How do you grip a protein surface where greasy side chains sit among charges and backbone groups that need hydrogen-bond partners? Covering the hydrocarbon is favorable, but every polar group stripped of water needs something in return. That is the problem at our site on the FAD-binding FR-type domain of NADH-cytochrome b5 reductase 1 from Dictyostelium discoideum.

Here is the target: QEYRKFQLKEKFIVNHNTRIFRFALPNEDDILGLPIGQHISLRAVVGGKEVYRPYTPISSDEERGYFDLLIKVYEKGAMSGYVDNMFIGDSIEVKGPKGKFNYQ

And here is the starting binder, a nanobody: EVQLVESGGGLVKPGGSLRLSCAASGFAVGDNKMAWFRQAPGKEREFVSAIRASGTTHYADSVKGRFTISRDNAKNSLYLQMNSLRAEDTAVYYCAARIPEPYRGGLYRVKEYWGQGTLVTVSS

Modelled complex:
Amino acid sequence: QEYRKFQLKEKFIVNHNTRIFRFALPNEDDILGLPIGQHISLRAVVGGKEVYRPYTPISSDEERGYFDLLIKVYEKGAMSGYVDNMFIGDSIEVKGPKGKFNYQ
Amino acid sequence: EVQLVESGGGLVKPGGSLRLSCAASGFAVGDNKMAWFRQAPGKEREFVSAIRASGTTHYADSVKGRFTISRDNAKNSLYLQMNSLRAEDTAVYYCAARIPEPYRGGLYRVKEYWGQGTLVTVSS
């Protein structure tokens, strides 16, 4: 199982508690290649403890160079709070389905 | 035009205190998420503290109990009170703002603004 770092590229506000977080892929022409119905897993250290959460990107393979996560931010949510506190250029560890990504 | 200008850095002995200020223009400090970051020589930028528009504060574990973030909305300024300073607190300290701006489809895009930094040196 392999976690890789992806940089936060852009953040969009959808409503009072819901954000879209756009993460950069290694190359501008890359697509994530995630099979329909599968998810990626985020890993972060929050308060000295490792936290893991699955997310399904909302972006499609027609969107090159990035993937988007739609995340509802909970006041005491460990992962959602961590991601919401990231600034542009900060990285988070992400694992694809079955522990790998299939860039194209 | 959005601008952030830090001040208050300097040389201080271990155990001492400093108060950093960040004067903001072009937006309201009280309406936006504000933060302090720092970068020591040869190291990556690291989070120090943040205050949300609601007034809720957050701190990195390394500074909890020693540093206090605050703001003065009437003066449109952000502050960082640094107590019990240690040599490892030596860094350039940056003020940052996350400001929502209108974007397509009824969304808001978060744009980040950074000051030029103020140097804090903690040395005997």

All the structures and binding outcomes here are computed, not measured. Residues are numbered sequentially along each chain, without an antibody numbering scheme.

At the start, the binder's CDR3 lies along a target strand running from Glu10 to Val14. A second target patch, Asp84 to Ile88, passes from helix into loop and meets both CDR and framework residues. Every mutation is in the binder, and each trial is compared with the current lead, initially our starting design.

## Trial 1: R52K+R98K

We begin with R52K+R98K, and the variant is predicted to bind more tightly. In CDR2, Arg52 forms a salt bridge with target Asp84, whereas Lys52 only grazes Asn85. In CDR3, Lys98 keeps the arginine's contact with target Phe87 and its hydrogen bond to the Met86 backbone, but loses the bond to the Asp84 backbone. Its positive charge remains near target Lys11. These contacts don't explain the gain, but both lysines are carried forward.

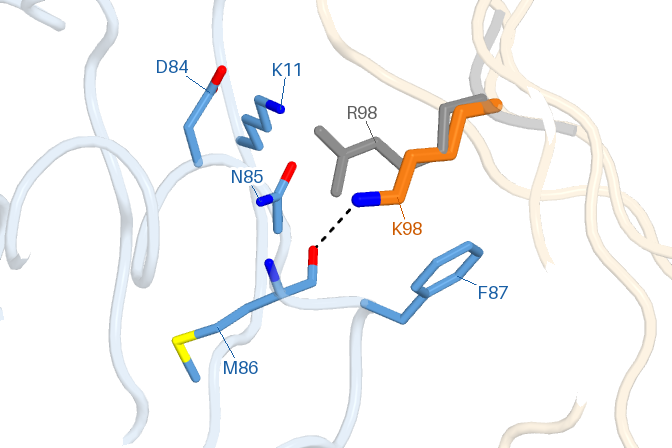
R98K, with the old side chain in gray, the new one in orange, and target residues including Lys11, Asp84, Met86 and Phe87 in blue. The close-ups each come from a single predicted structure, whose polar contacts are dashed; the description keeps to bonds found in a majority of the models.

## Trial 2: K33T+E112L

K33T+E112L scores below the current lead. In CDR1, Thr33 gives up the lysine's hydrogen bond to target Asn85, which binder Lys52 takes over. In CDR3, Leu112 still lies against target Phe87 but loses the glutamate's contact with Ile88, including a hydrogen bond to its backbone. A leucine side chain cannot make that bond, which may be the cost. We keep neither mutation.

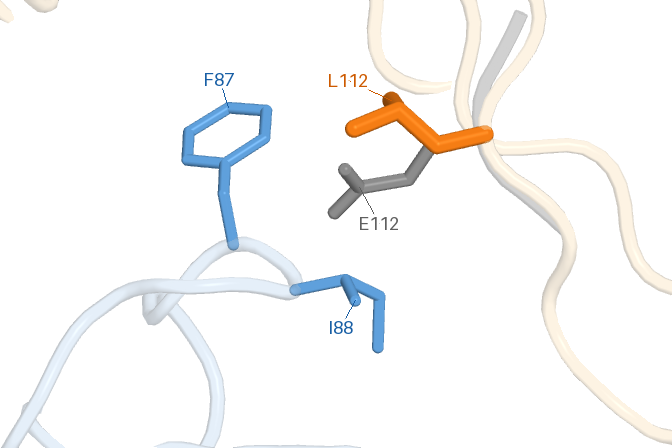
E112L beside target Phe87 and Ile88.

## Trial 3: K33T+P100A

With K33T+P100A, the modelled interface improves. Thr33 has no lasting contact with the target, and Ala100 in CDR3 only brushes target Ile13, where proline rested against it. Elsewhere, binder Ala35 gains contact with target Phe87, and Lys52 again bonds to Asn85. Perhaps smaller side chains let their neighbors settle closer, though we can't credit either alone. This variant becomes the current lead.

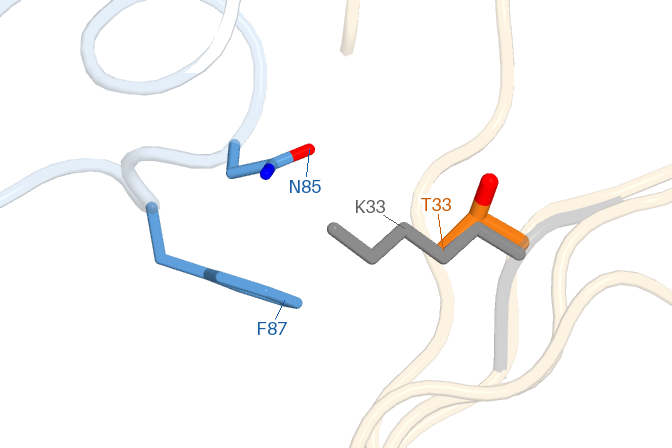
K33T with target Asn85 and Phe87.

## Trial 4: K98T+V110E

Next comes K98T+V110E, and predicted affinity decreases. Glu110 in CDR3 keeps valine's contacts with target Lys11 and Ile13 and adds a salt bridge to Lys11. Thr98 removes a positive charge near that same lysine. Both sound attractive, but threonine loses the hydrogen bond to the target's Met86 backbone, and drawing a carboxylate out of water beside Ile13 may cost more than the salt bridge repays. The current lead stands.

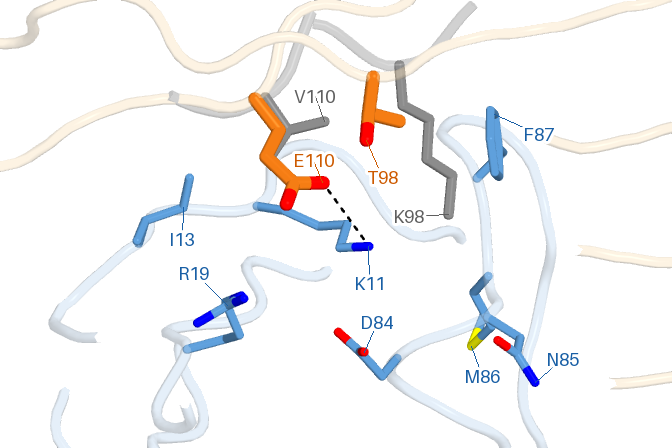
K98T+V110E among target residues including Lys11, Ile13, Met86 and Phe87.

## Trial 5: Y103F+E112D

The Y103F+E112D variant is predicted to bind more weakly. Phe103 in CDR3 meets target Phe12 as tyrosine does, and Asp112 preserves glutamate's contacts with target Phe87 and Ile88. The visible loss is indirect: binder framework residue Arg45 no longer hydrogen-bonds to the Ile88 backbone. The shorter acid might shift how this loop is held, although the missing tyrosine hydroxyl could also matter. We set both aside.

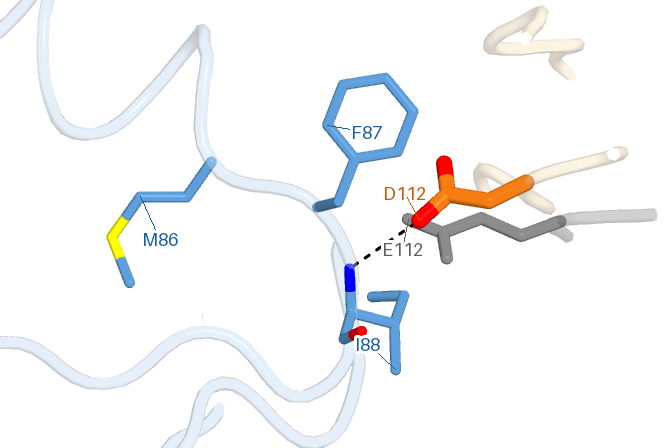
E112D with target Met86, Phe87 and Ile88.

## Trial 6: K52Q+E112G

K52Q+E112G makes the nanobody far less likely to bind, by the model. No reliable arrangement of the complex emerges, so we can only consider what is replaced: Lys52, which bonds to target Asn85, and Glu112, which engages Phe87 and Ile88. Glycine removes a side chain and frees the backbone, plausibly loosening the hold on that loop. Neither mutation stays.

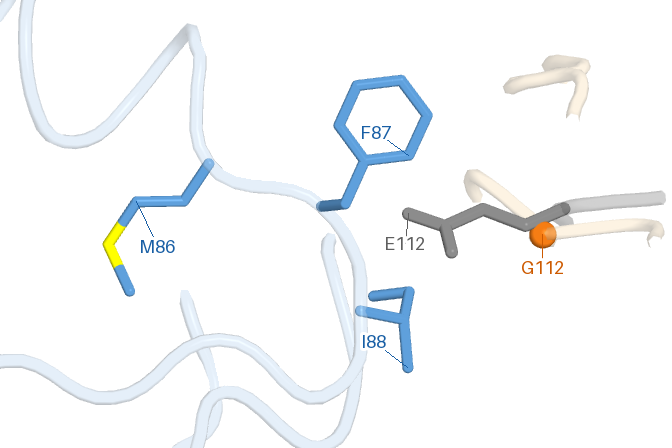
E112G alongside target Met86, Phe87 and Ile88.

## Trial 7: Y108F+V110Y

Now take Y108F+V110Y, which scores far below the current lead. These CDR3 positions keep their backbone hydrogen bonds to the target strand, 108 with Ile13 and 110 with Lys11. Phe108 adds side-chain contact with Ile13, and Tyr110 reaches out to hydrogen-bond with target Arg19.

But the surroundings rearrange. Despite some other new contacts, binder Lys52 loses its bond to Asn85, Lys98 its bond to Met86, and Leu107 its contact with Val14. One reading is that a large ring at 110 pushes the binder out of position. We drop the pair.

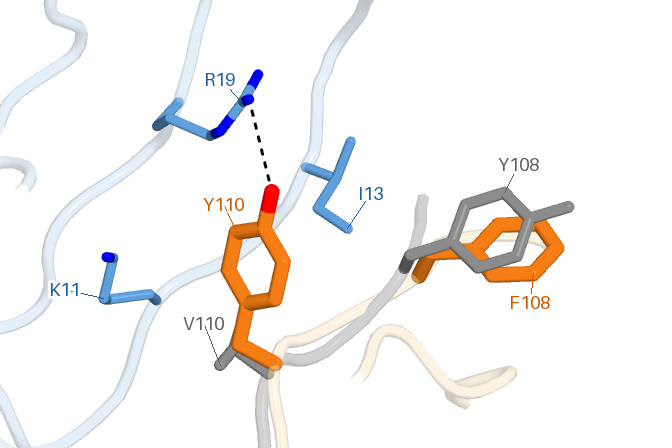
Y108F+V110Y with target Lys11, Ile13 and Arg19.

## Trial 8: A100L+Y108L

With A100L+Y108L, the modelled interface deteriorates. Both leucines press against target Ile13, which Ala100 only skims and Tyr108 holds through its backbone. That backbone bond survives. Leucine is chemically a natural partner for isoleucine, so the contacts offer no clear explanation, though the two newcomers may crowd one spot. The current lead is unchanged.

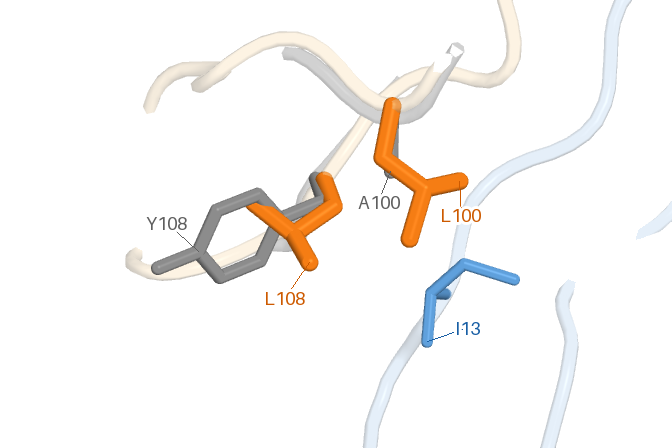
A100L+Y108L around target Ile13.

## Trial 9: R109K+V110G

R109K+V110G brings a large decrease in predicted affinity. Lys109 in CDR3 does much of what arginine does, forming a salt bridge with target Glu10 and lying against Phe12. Gly110 keeps the backbone bond to target Lys11 but loses valine's side-chain contacts with Lys11 and Ile13. That uncovered surface, together with glycine's flexibility, seems the likelier cause. We keep neither.

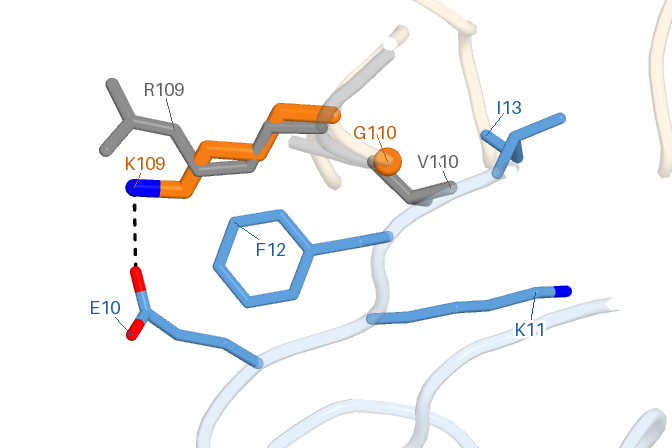
R109K+V110G along target Glu10, Lys11, Phe12 and Ile13.

## Trial 10: H58L+Y108L

The H58L+Y108L variant is predicted to bind more tightly. His58 in CDR2 has no consistent target partner, while Leu58 rests against Asn85. Leu108 retains the backbone bond to target Ile13 and adds hydrophobic contact with it. We saw Y108L fare differently beside A100L, which suggests that its companion matters, and here the added contacts fall on separate patches. Both leucines join the current lead.

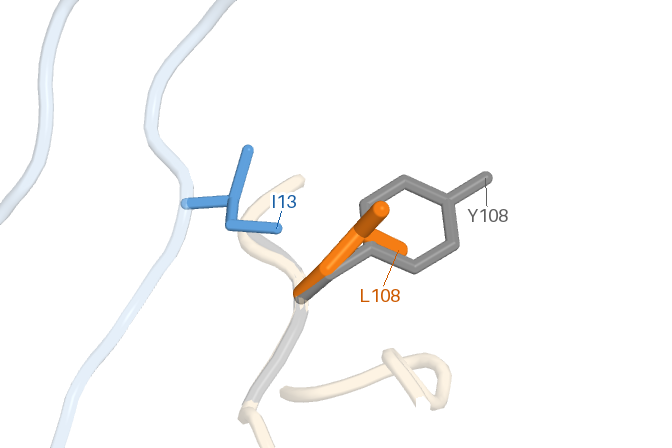
Y108L next to target Ile13.

## Trial 11: A100M+Y103A

A100M+Y103A scores far below our new lead. Met100 makes fuller contact with target Ile13 than alanine does. Ala103 still touches target Phe12, but a methyl group can hardly cover an aromatic ring as tyrosine can. That is a plausible cause, although this is also another setback involving a larger residue at 100. Both are discarded.

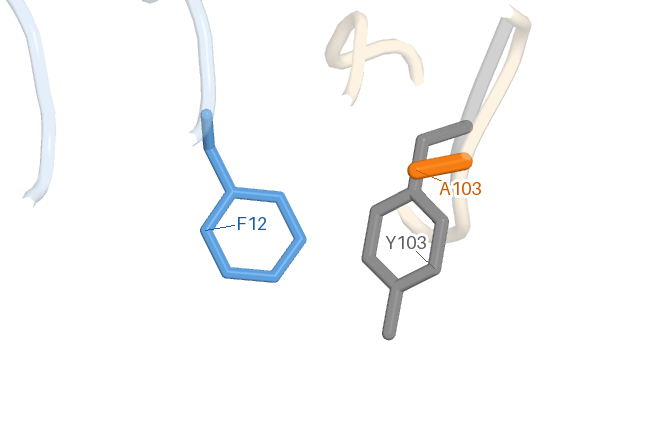
Y103A beside target Phe12.

## Trial 12: R109K+V110I

With R109K+V110I, predicted affinity is essentially unchanged. Lys109 maintains the salt bridge to target Glu10 and the contact with Phe12. Ile110, branched and hydrophobic like valine, preserves the interactions with Lys11 and Ile13. Since R109K is tolerated here, glycine looks more responsible for the drop in trial 9. The current lead keeps Arg109 and Val110.

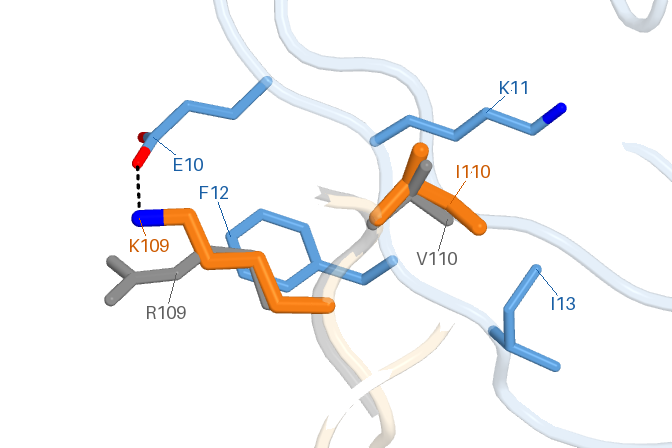
R109K+V110I along target Glu10, Lys11, Phe12 and Ile13.

## Trial 13: L58Y+L108Y

L58Y+L108Y leaves the design less likely to bind, by the model. Tyr58 makes only glancing contact with target Asn85, and Tyr108 keeps the backbone bond to Ile13 without leucine's side-chain contact. Leucine's compact, branched shape seems to fit these surfaces better than a flat ring, though we can't separate the two positions. The leucines stay.

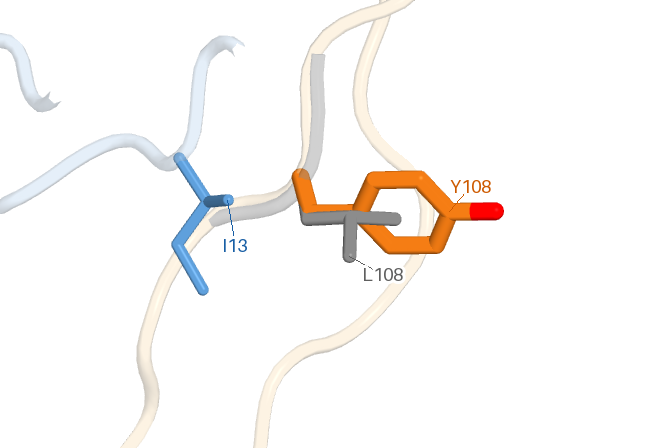
L108Y next to target Ile13.

## Trial 14: L107G+V110A

For L107G+V110A, the modelled interface deteriorates sharply. The binder can no longer be placed with confidence. In the current lead, Leu107 in CDR3 covers target Val14, while Val110 sits against Lys11 and Ile13. Trimming both probably removes too much of the hydrophobic support around the backbone pairing, and we retain neither mutation.

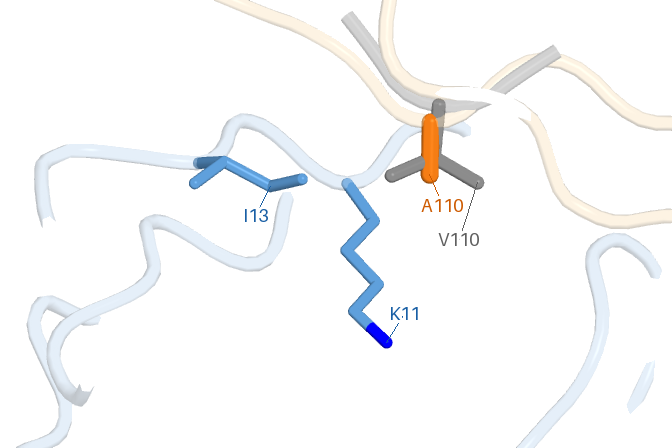
V110A with target Lys11 and Ile13.

## Trial 15: K98M+E112H

K98M+E112H scores about level with the current lead. Both new side chains still meet target Phe87, but their predecessors' hydrogen bonds to the Met86 and Ile88 backbones are gone. Methionine also removes the positive charge near target Lys11, so relief from repulsion may offset the losses. Those bonds appear dispensable in this combination, but with no gain we keep Lys98 and Glu112.

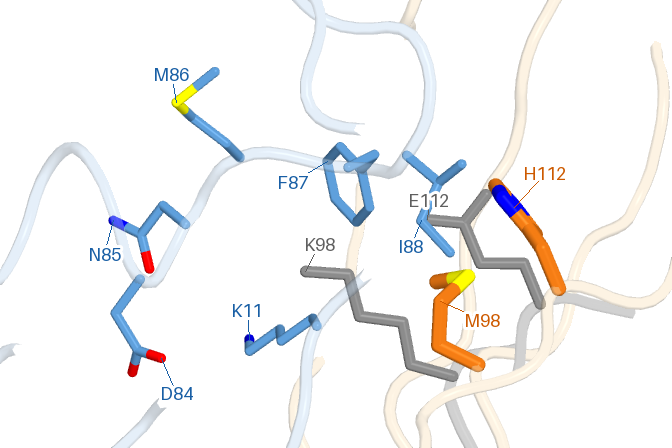
K98M+E112H among target residues including Lys11, Met86, Phe87 and Ile88.

## Trial 16: Y103G+R109M

The Y103G+R109M variant is predicted to bind much more weakly. Gly103 loses touch with target Phe12. Met109 still lies against that ring but, being neutral, cannot form the salt bridge with Glu10. Binder Leu107 also comes away from target Val14, suggesting a wider loosening along the strand. The current lead holds.

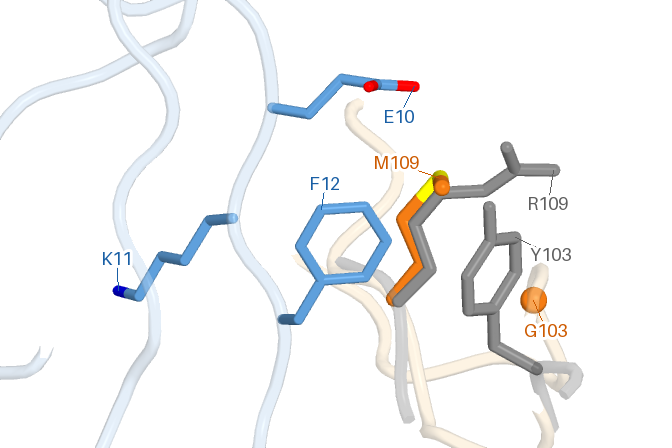
Y103G+R109M with target Glu10, Lys11 and Phe12.

## Trial 17: L108F+V110N

With L108F+V110N, predicted affinity decreases steeply. The modelled complex is too uncertain to read new contacts from. Asparagine puts a polar amide where valine meets target Ile13 and Lys11, while phenylalanine puts a ring where leucine meets Ile13. Either could disturb the fit, and neither is kept.

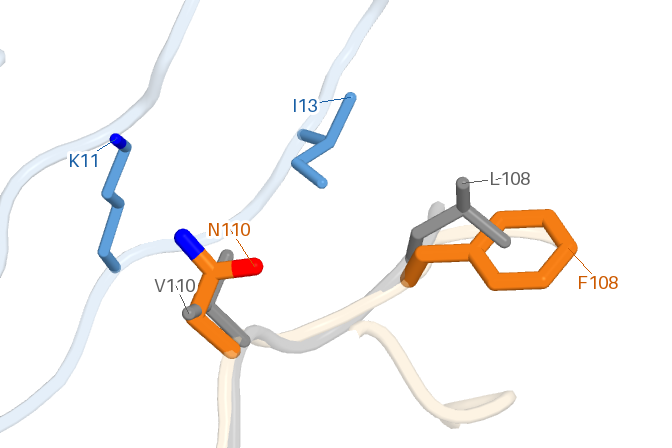
L108F+V110N with target Lys11 and Ile13.

## What this target wants

The best design overall comes from trial 10. It carries K33T+R52K+H58L+R98K+P100A+Y108L, scores far above the start, and has a confidently predicted interface.

Here is its sequence: EVQLVESGGGLVKPGGSLRLSCAASGFAVGDNTMAWFRQAPGKEREFVSAIKASGTTLYADSVKGRFTISRDNAKNSLYLQMNSLRAEDTAVYYCAAKIAEPYRGGLLRVKEYWGQGTLVTVSS

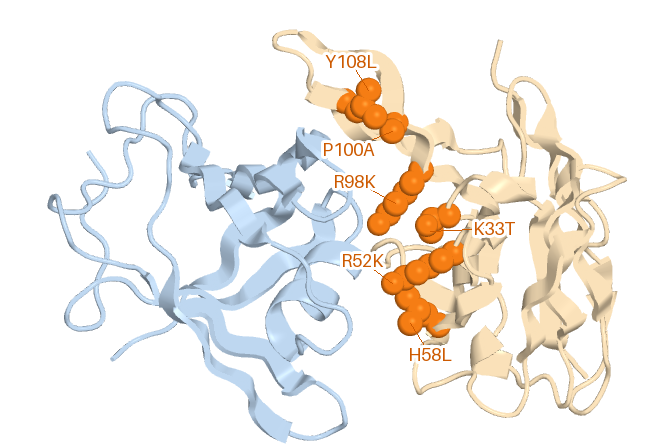
The whole final complex, with the target in pale blue, the binder in pale orange, and side chains that differ from the start as orange spheres.

Along the target strand, the predictions favor backbone pairing from binder positions 108 and 110, supported by hydrophobic side chains. That means leucine at 107 against Val14, leucine at 108 against Ile13, and valine or isoleucine at 110. They also favor tyrosine at 103 over target Phe12, and arginine or lysine at 109 opposite Glu10.

At the other patch, binder Ala35, Phe37 and positions 98 and 112 surround target Phe87. Lys98 with Glu112 adds hydrogen bonds to the loop's backbone, though methionine with histidine does about as well. Binder Lys52 and Leu58 attend to target Asn85, and positions 33 and 100 can stay small.

Because the mutations come in pairs, the warnings are inferences. The predictions favor avoiding tiny, polar or aromatic residues at 110, bulk at 100, and stripped-down side chains at 103, 107 or 112. Above all, they favor keeping the close fit along the strand over reaching for an extra salt bridge or hydrogen bond.